Interviewer: The target is FAD assembly factor SdhE, from an Alphaproteobacteria bacterium: MNRRTSYMNHSASTIEPQHSHDVRIRKIRYRSWHRGCKETDVILGNFADKALHMLDAGEELALYEALLDEQDVDIWNWMTDKTPLADGRYDCLKERLRSFAHAESGMR

The starting nanobody, numbered sequentially along its chain, is: QVQLVESGGGLVQAGGSLRLSCAASGFAFSRKTMYWYRQAPGKEREWVAAISSNEGSTEYADSVKGRFTISRDNAKNTVYLQMNSLKPEDTAVYYCYVYRRGSYWGQGTQVTVSA

Predicted starting complex, target first:
Amino acid sequence: MNRRTSYMNHSASTIEPQHSHDVRIRKIRYRSWHRGCKETDVILGNFADKALHMLDAGEELALYEALLDEQDVDIWNWMTDKTPLADGRYDCLKERLRSFAHAESGMR
Amino acid sequence: QVQLVESGGGLVQAGGSLRLSCAASGFAFSRKTMYWYRQAPGKEREWVAAISSNEGSTEYADSVKGRFTISRDNAKNTVYLQMNSLKPEDTAVYYCYVYRRGSYWGQGTQVTVSA
Repeated sequence: MNRRTSYMNHSASTIEPQHSHDVRIRKIRYRSWHRGCKETDVILGNFADKALHMLDAGEELALYEALLDEQDVDIWNWMTDKTPLADGRYDCLKERLRSFAHAESGMR
Repeated sequence: QVQLVESGGGLVQAGGSLRLSCAASGFAFSRKTMYWYRQAPGKEREWVAAISSNEGSTEYADSVKGRFTISRDNAKNTVYLQMNSLKPEDTAVYYCYVYRRGSYWGQGTQVTVSA
């Protein structure tokens, strides 16, 4: 069964607000873990597992979703302060994401 | 105009306790997740704790879990950080933070933990 059948047919347009929020969260977690780059998978995935539920659904969650649309190399260079990203749009998230960046976030 | 004012910092011996407060105004406090961060001398600012508007869910950095408790009083527009079993490595300026159409930081309150 390909993923298209399940979640696309249940798109947010047909789901009550709480259920559409849960689907949105699951999609964000999936996207956070499946970047194809080990370093960004670990940082974004750990953040999504541990802290995503704390983000306000309106503003903060939308901001994180937008970050997931950025290229992995740009996210990494931004995370390590080598280059800015999107004129500082995501900077409010940077410090929290860094809390999960260390090899020791789960084990160190 | 969003305002965040921290208080309650001070000097305390290792093993002691402090309670920080952050008085908030200028936004719908009860609808926003509130955060505590800290910055030790010569170090990057780091996240410490968060409390959501949704059912008061809380999360903590691993370094403070089990010792610190974040709480909120929506009637007083105030978020708190109860810090127990303090260690010298907890020495830092503690900042209250909210995201509302941009980042807002308080001016910070100093916590110093002596050995």

Designer: Every structure and binding outcome here is a computer prediction, not a measurement.

Interviewer: The first step is Y97L, in the binder's CDR3, where tyrosine grazes target C92. Is it worth keeping?

Designer: No, predicted binding declines sharply. Leucine finds no stable contact, though binder S57 now meets target M54. Losing so faint a contact doesn't explain the drop.

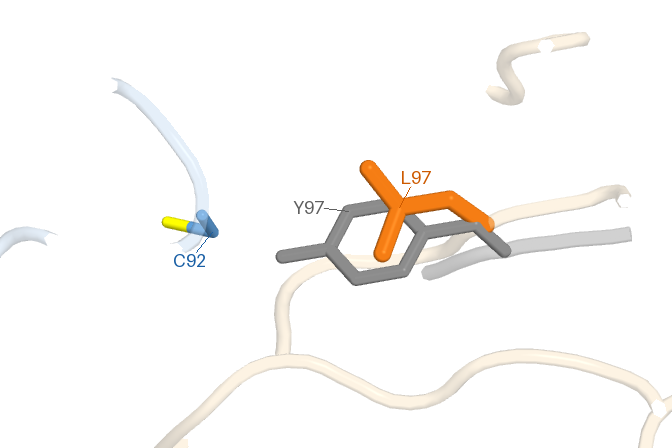
Y97L near target C92, with the old side chain gray, the new one orange and target residues blue. Each close-up shows one of several predicted models, with close polar atoms joined by dashes; some don't hold up in repeat predictions, and the text doesn't count them.

Interviewer: In CDR2, S52 rests against target M54. Is S52R predicted to bind more weakly than the current lead, still the starting design, or more strongly?

Designer: Much more weakly, as modelled. No reliable binding pose emerges. Arginine may be too long for a spot that serine fits.

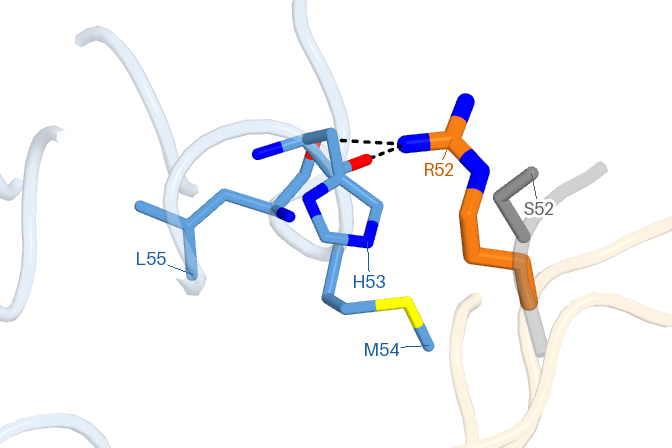
S52R with target H53, M54 and L55.

Interviewer: Take T33Y/S57N/Y99I. T33, in CDR1, hydrogen-bonds to target D56 and the M54 backbone. S57 brushes target H53 and M54, and Y99, in CDR3, lies against target E59, E60, L63 and C92. Good or bad for predicted binding?

Designer: Very bad, by prediction, with no dependable pose. Tyrosine probably cannot reproduce threonine's short-reach hydrogen bonds, but the three effects can't be separated.

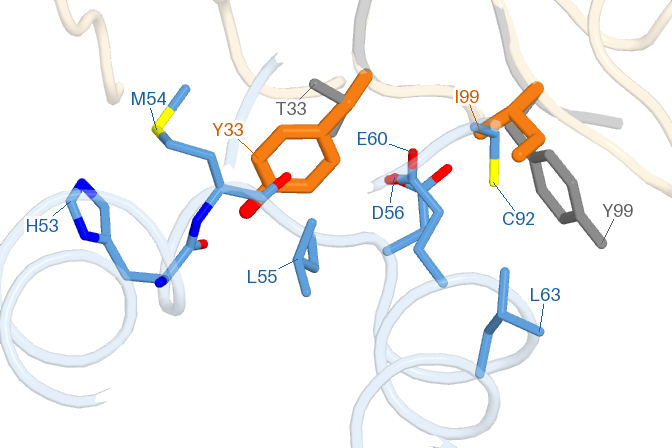
T33Y and Y99I laid onto the earlier pose, with target M54, D56, E60 and L63.

Interviewer: In A28T/Y99L/R101Y, A28 has no lasting contact, Y99 covers that same patch, and R101's backbone hydrogen-bonds to target E59. Would you adopt it?

Designer: No, computed binding falls steeply, and the placement becomes uncertain. Losing the ring at 99 is a plausible cause, though this step doesn't isolate it.

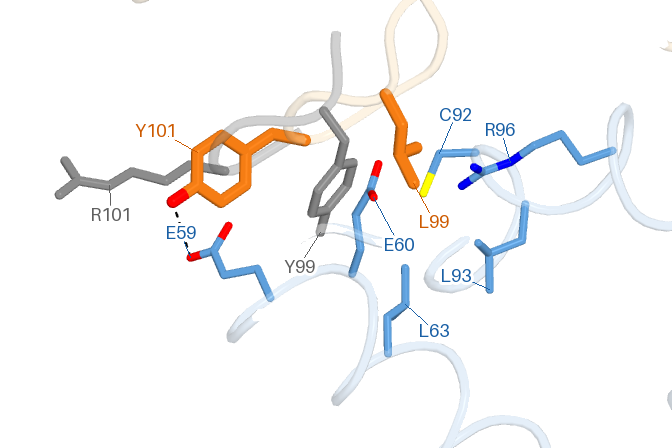
Y99L and R101Y with target E59, E60, L63 and C92.

Interviewer: R31E/Y99L/G102Q pairs that leucine with changes at R31, which skims target D56, and G102, which holds no contact. Weaker or stronger?

Designer: Weaker, the prediction suggests. L99 reaches target E59 and E60 but misses L63 and C92, so it may cover too little surface. Binder E31 still skims target D56, and Q102 engages nothing. Binder S57 picks up target M54, while binder E59 stops packing against target H53.

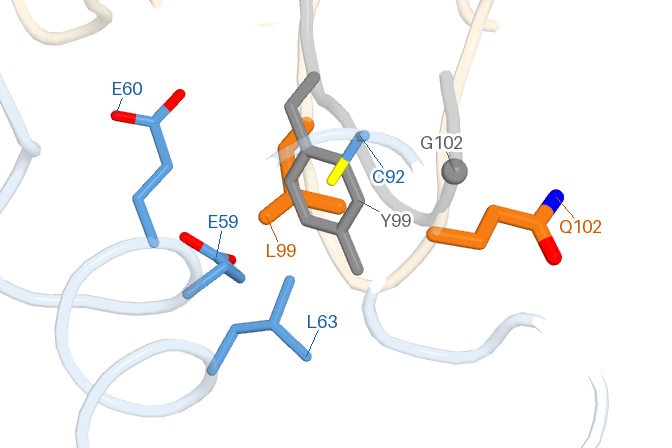
Y99L and G102Q with target E59, E60, L63 and C92.

Interviewer: And Y99L alone, replacing the ring that lies across that patch: good or bad?

Designer: Very bad, in the prediction, and no convincing pose remains. This isolates position 99: the broad, flat ring apparently matters more than hydrophobicity alone. The contacts don't explain why the previous combination suffers less.

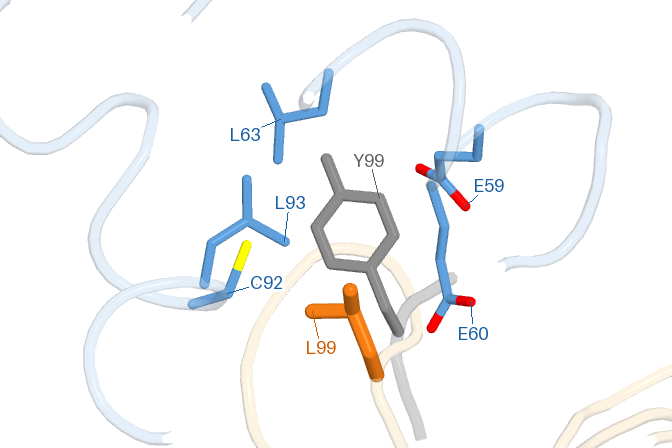
Y99L with target E59, E60, L63 and C92.

Interviewer: Y35, in CDR1, presses against target E60 and R96 and hydrogen-bonds to both. Would Y35W be worth keeping?

Designer: Yes, predicted binding improves, and this becomes the current lead. Tryptophan gives up those bonds and settles against target A51, M54 and L55, so burying nonpolar surface seems to repay the loss. In the framework, binder Y37 gains a hydrogen bond to target R96, while binder W47 meets target K50 and makes a backbone hydrogen bond to S99.

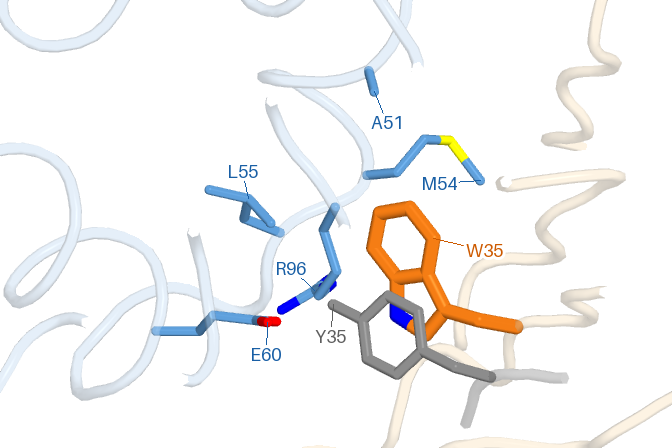
Y35W with target A51, M54, L55, E60 and R96.

Interviewer: The binder's own E59, in CDR2, hydrogen-bonds to target H53 and leans on H53 and M54. With W35 in place, is E59W weaker or stronger?

Designer: Far weaker, as computed, with no trustworthy pose. Tryptophan cannot accept a hydrogen bond as glutamate does, and its bulk may crowd the site.

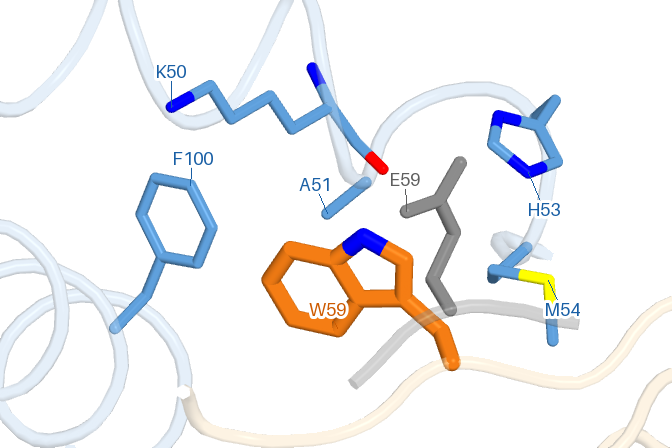
Binder E59W with target K50, H53, M54 and F100.

Interviewer: W35Y/Y99L/R101T changes the tryptophan on target A51, M54 and L55, the ring over target L63 and C92, and the residue whose backbone bonds to target E59. Good or bad?

Designer: Very bad, as modelled, and the pose is unresolved. It reverses a favorable substitution and repeats a damaging one, so it says little about T101.

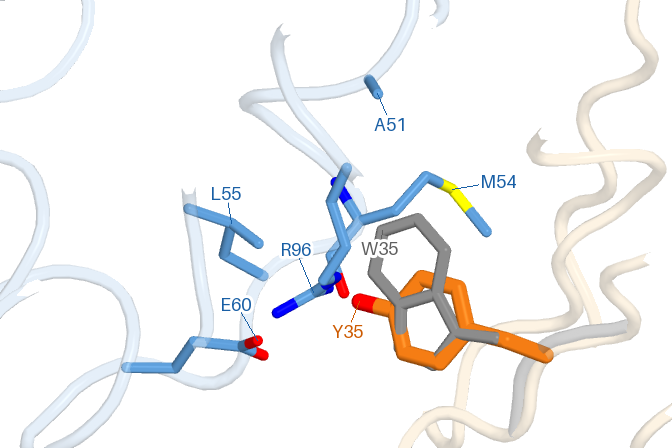
W35Y laid onto the earlier pose, with target A51, M54, L55 and R96.

Interviewer: In R31Y/A50G/S52R, R31 grazes target D56, while A50 sits against target M54 and S52 now only brushes it. Should that be adopted?

Designer: No, expected binding drops heavily, without a credible pose. S52R is already harmful alone, so crowding near target M54 may be enough to account for it.

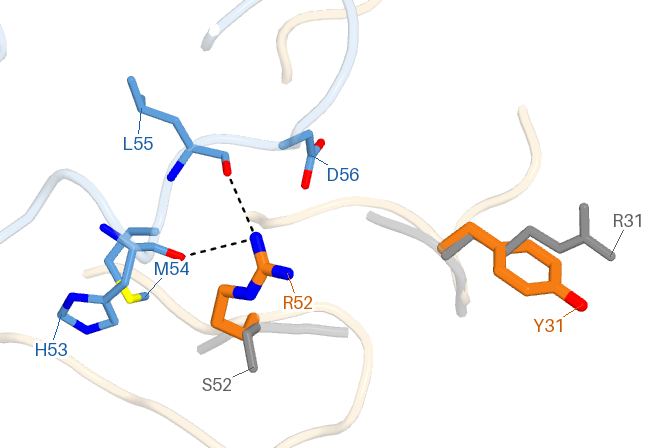
R31Y and S52R with target H53, M54, L55 and D56.

Interviewer: Y99 still spans target E59, E60, L63 and C92. Is Y99P expected to bind more weakly or more strongly?

Designer: More weakly, by prediction. Proline touches only target R96. Binder W35 loses target L55, and the hydrogen bonds from binder Y37 and R101 disappear. Uncovering the tyrosine's patch seems to disturb the neighboring contacts too.

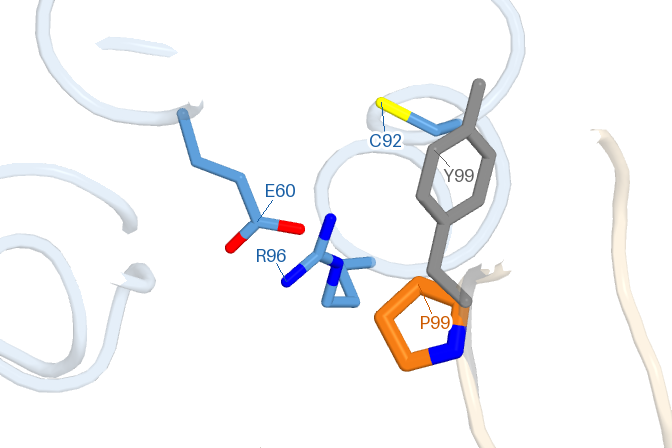
Y99P with target E60, C92 and R96, the old binder laid onto the new pose.

Interviewer: Consider K32G/R100E/S103I. K32 forms salt bridges with target D56 and E59, R100 skims target E59, and S103 skims target C92. Good or bad?

Designer: Very bad, the prediction says, with no settled pose. Removing two positive charges and adding a negative one beside an acidic loop probably hurts, though no single substitution can be blamed.

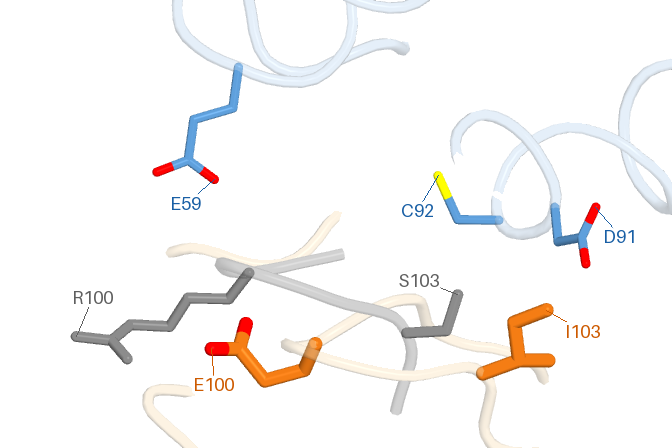
R100E and S103I with target E59, D91 and C92.

Interviewer: In R31K/Y97E/R101I, R31 grazes target D56, Y97 now contacts and hydrogen-bonds to target R96, and R101 has its backbone bond to target E59. Worth keeping?

Designer: Yes, computed binding improves, making this the current lead, W35 included. E97 forms a salt bridge with target R96, K31 still grazes target D56, and I101 has no stable contact. Binder Y37, E44 and R45 gain contacts around target S99 and H102, while some involving binder W35, Y37 and W47 fade. The charge pairing is a plausible reason, but the three substitutions share the credit.

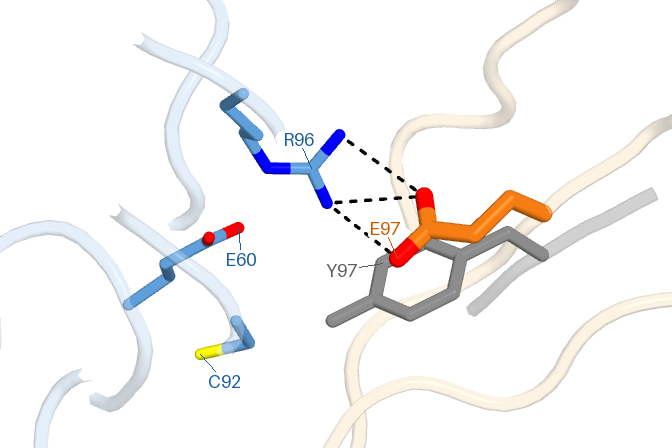
Y97E with target E60, C92 and R96.

Interviewer: Now W35Y/Y99L/S103P. W35 rests on target M54, L55 and R96, Y99 keeps its patch, and S103 brushes target C92. Weaker or stronger?

Designer: Much weaker, as modelled, and no reliable pose appears. Shrinking both aromatic residues probably costs too much packing, even with E97 present. Proline's share is unknown.

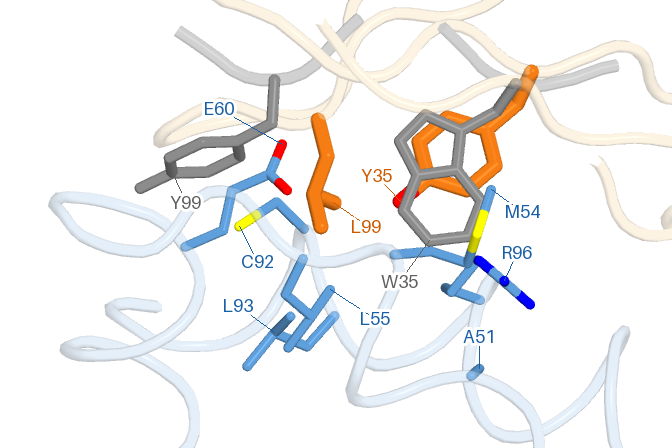
W35Y and Y99L with target M54, L55, E60, C92 and R96.

Interviewer: W35Q/A50Y/E59H replaces that tryptophan, the alanine now just grazing target M54, and the glutamate bonded to target H53. Good or bad?

Designer: Very bad, by prediction, with the placement uncertain. All three border target M54, so lost nonpolar packing, added bulk and altered hydrogen bonding could each contribute.

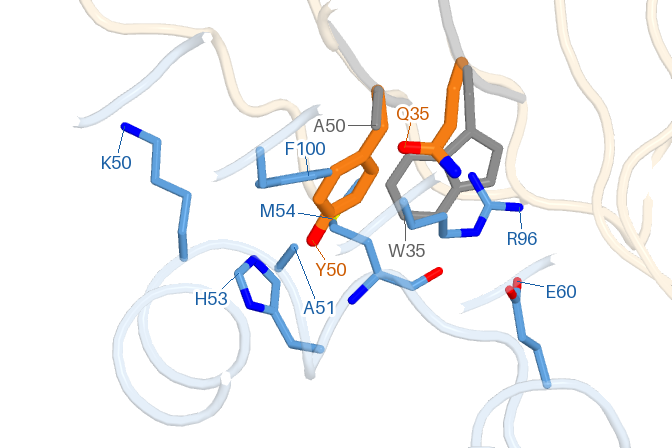
W35Q and A50Y laid onto the earlier pose, with target A51, H53, M54 and R96.

Interviewer: In A50Y/Y99T/R100P, A50 skims target M54, Y99 covers its usual patch, and R100 skims target E59. Would you keep it?

Designer: No, predicted binding declines sharply, leaving no dependable pose. Threonine is probably too small to replace the ring, though crowding at 50 or a stiffened CDR3 could also matter.

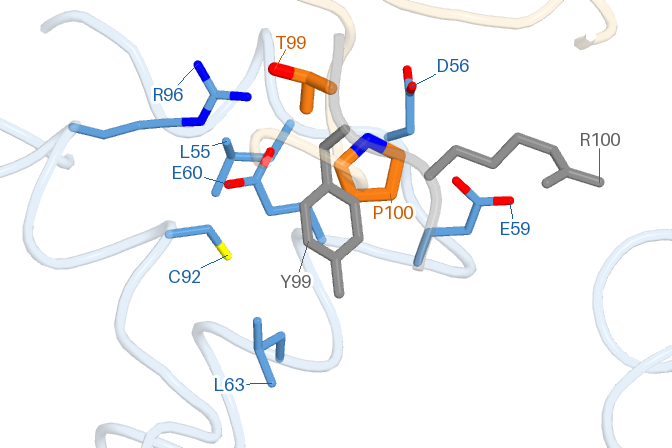
Y99T and R100P laid onto the earlier pose, with target E59, E60, L63 and C92.

Interviewer: Which design comes out best overall?

Designer: The one carrying R31K/Y35W/Y97E/R101I, predicted to bind far better than the start, with a confidently modelled interface: QVQLVESGGGLVQAGGSLRLSCAASGFAFSKKTMWWYRQAPGKEREWVAAISSNEGSTEYADSVKGRFTISRDNAKNTVYLQMNSLKPEDTAVYYCEVYRIGSYWGQGTQVTVSA

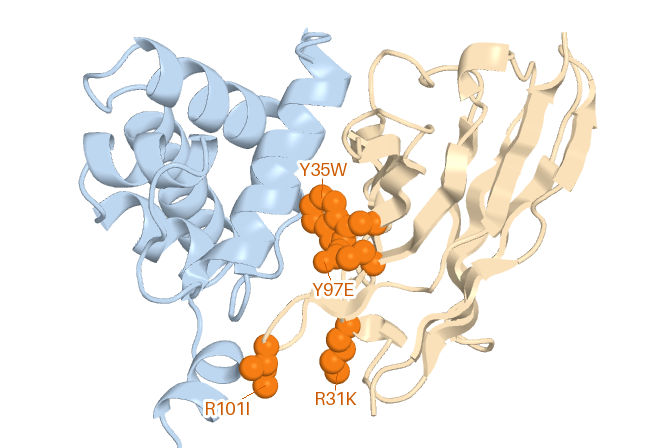
The final complex, target pale blue and binder pale orange, with side chains that differ from the start as orange spheres.

Interviewer: What does this target want from a binder?

Designer: The predictions favor two large aromatics: tryptophan at 35 against target M54, L55 and R96, and tyrosine at 99 across target E59, E60, L63 and C92. Around them, the best design has complementary charges and hydrogen bonds: binder K32 and T33 at the loop holding target D56, binder E59 at target H53, and binder E97 at target R96. Support for K32, T33 and E97 comes from contacts and combined substitutions only. The framework contributes too, with binder Y37, E44, R45 and W47 along the target helix from E95 to H102.

The predictions argue against smaller, nonaromatic residues at binder position 99, leucine at 97, and bulky replacements near target M54, particularly arginine at 52 and tryptophan at 59.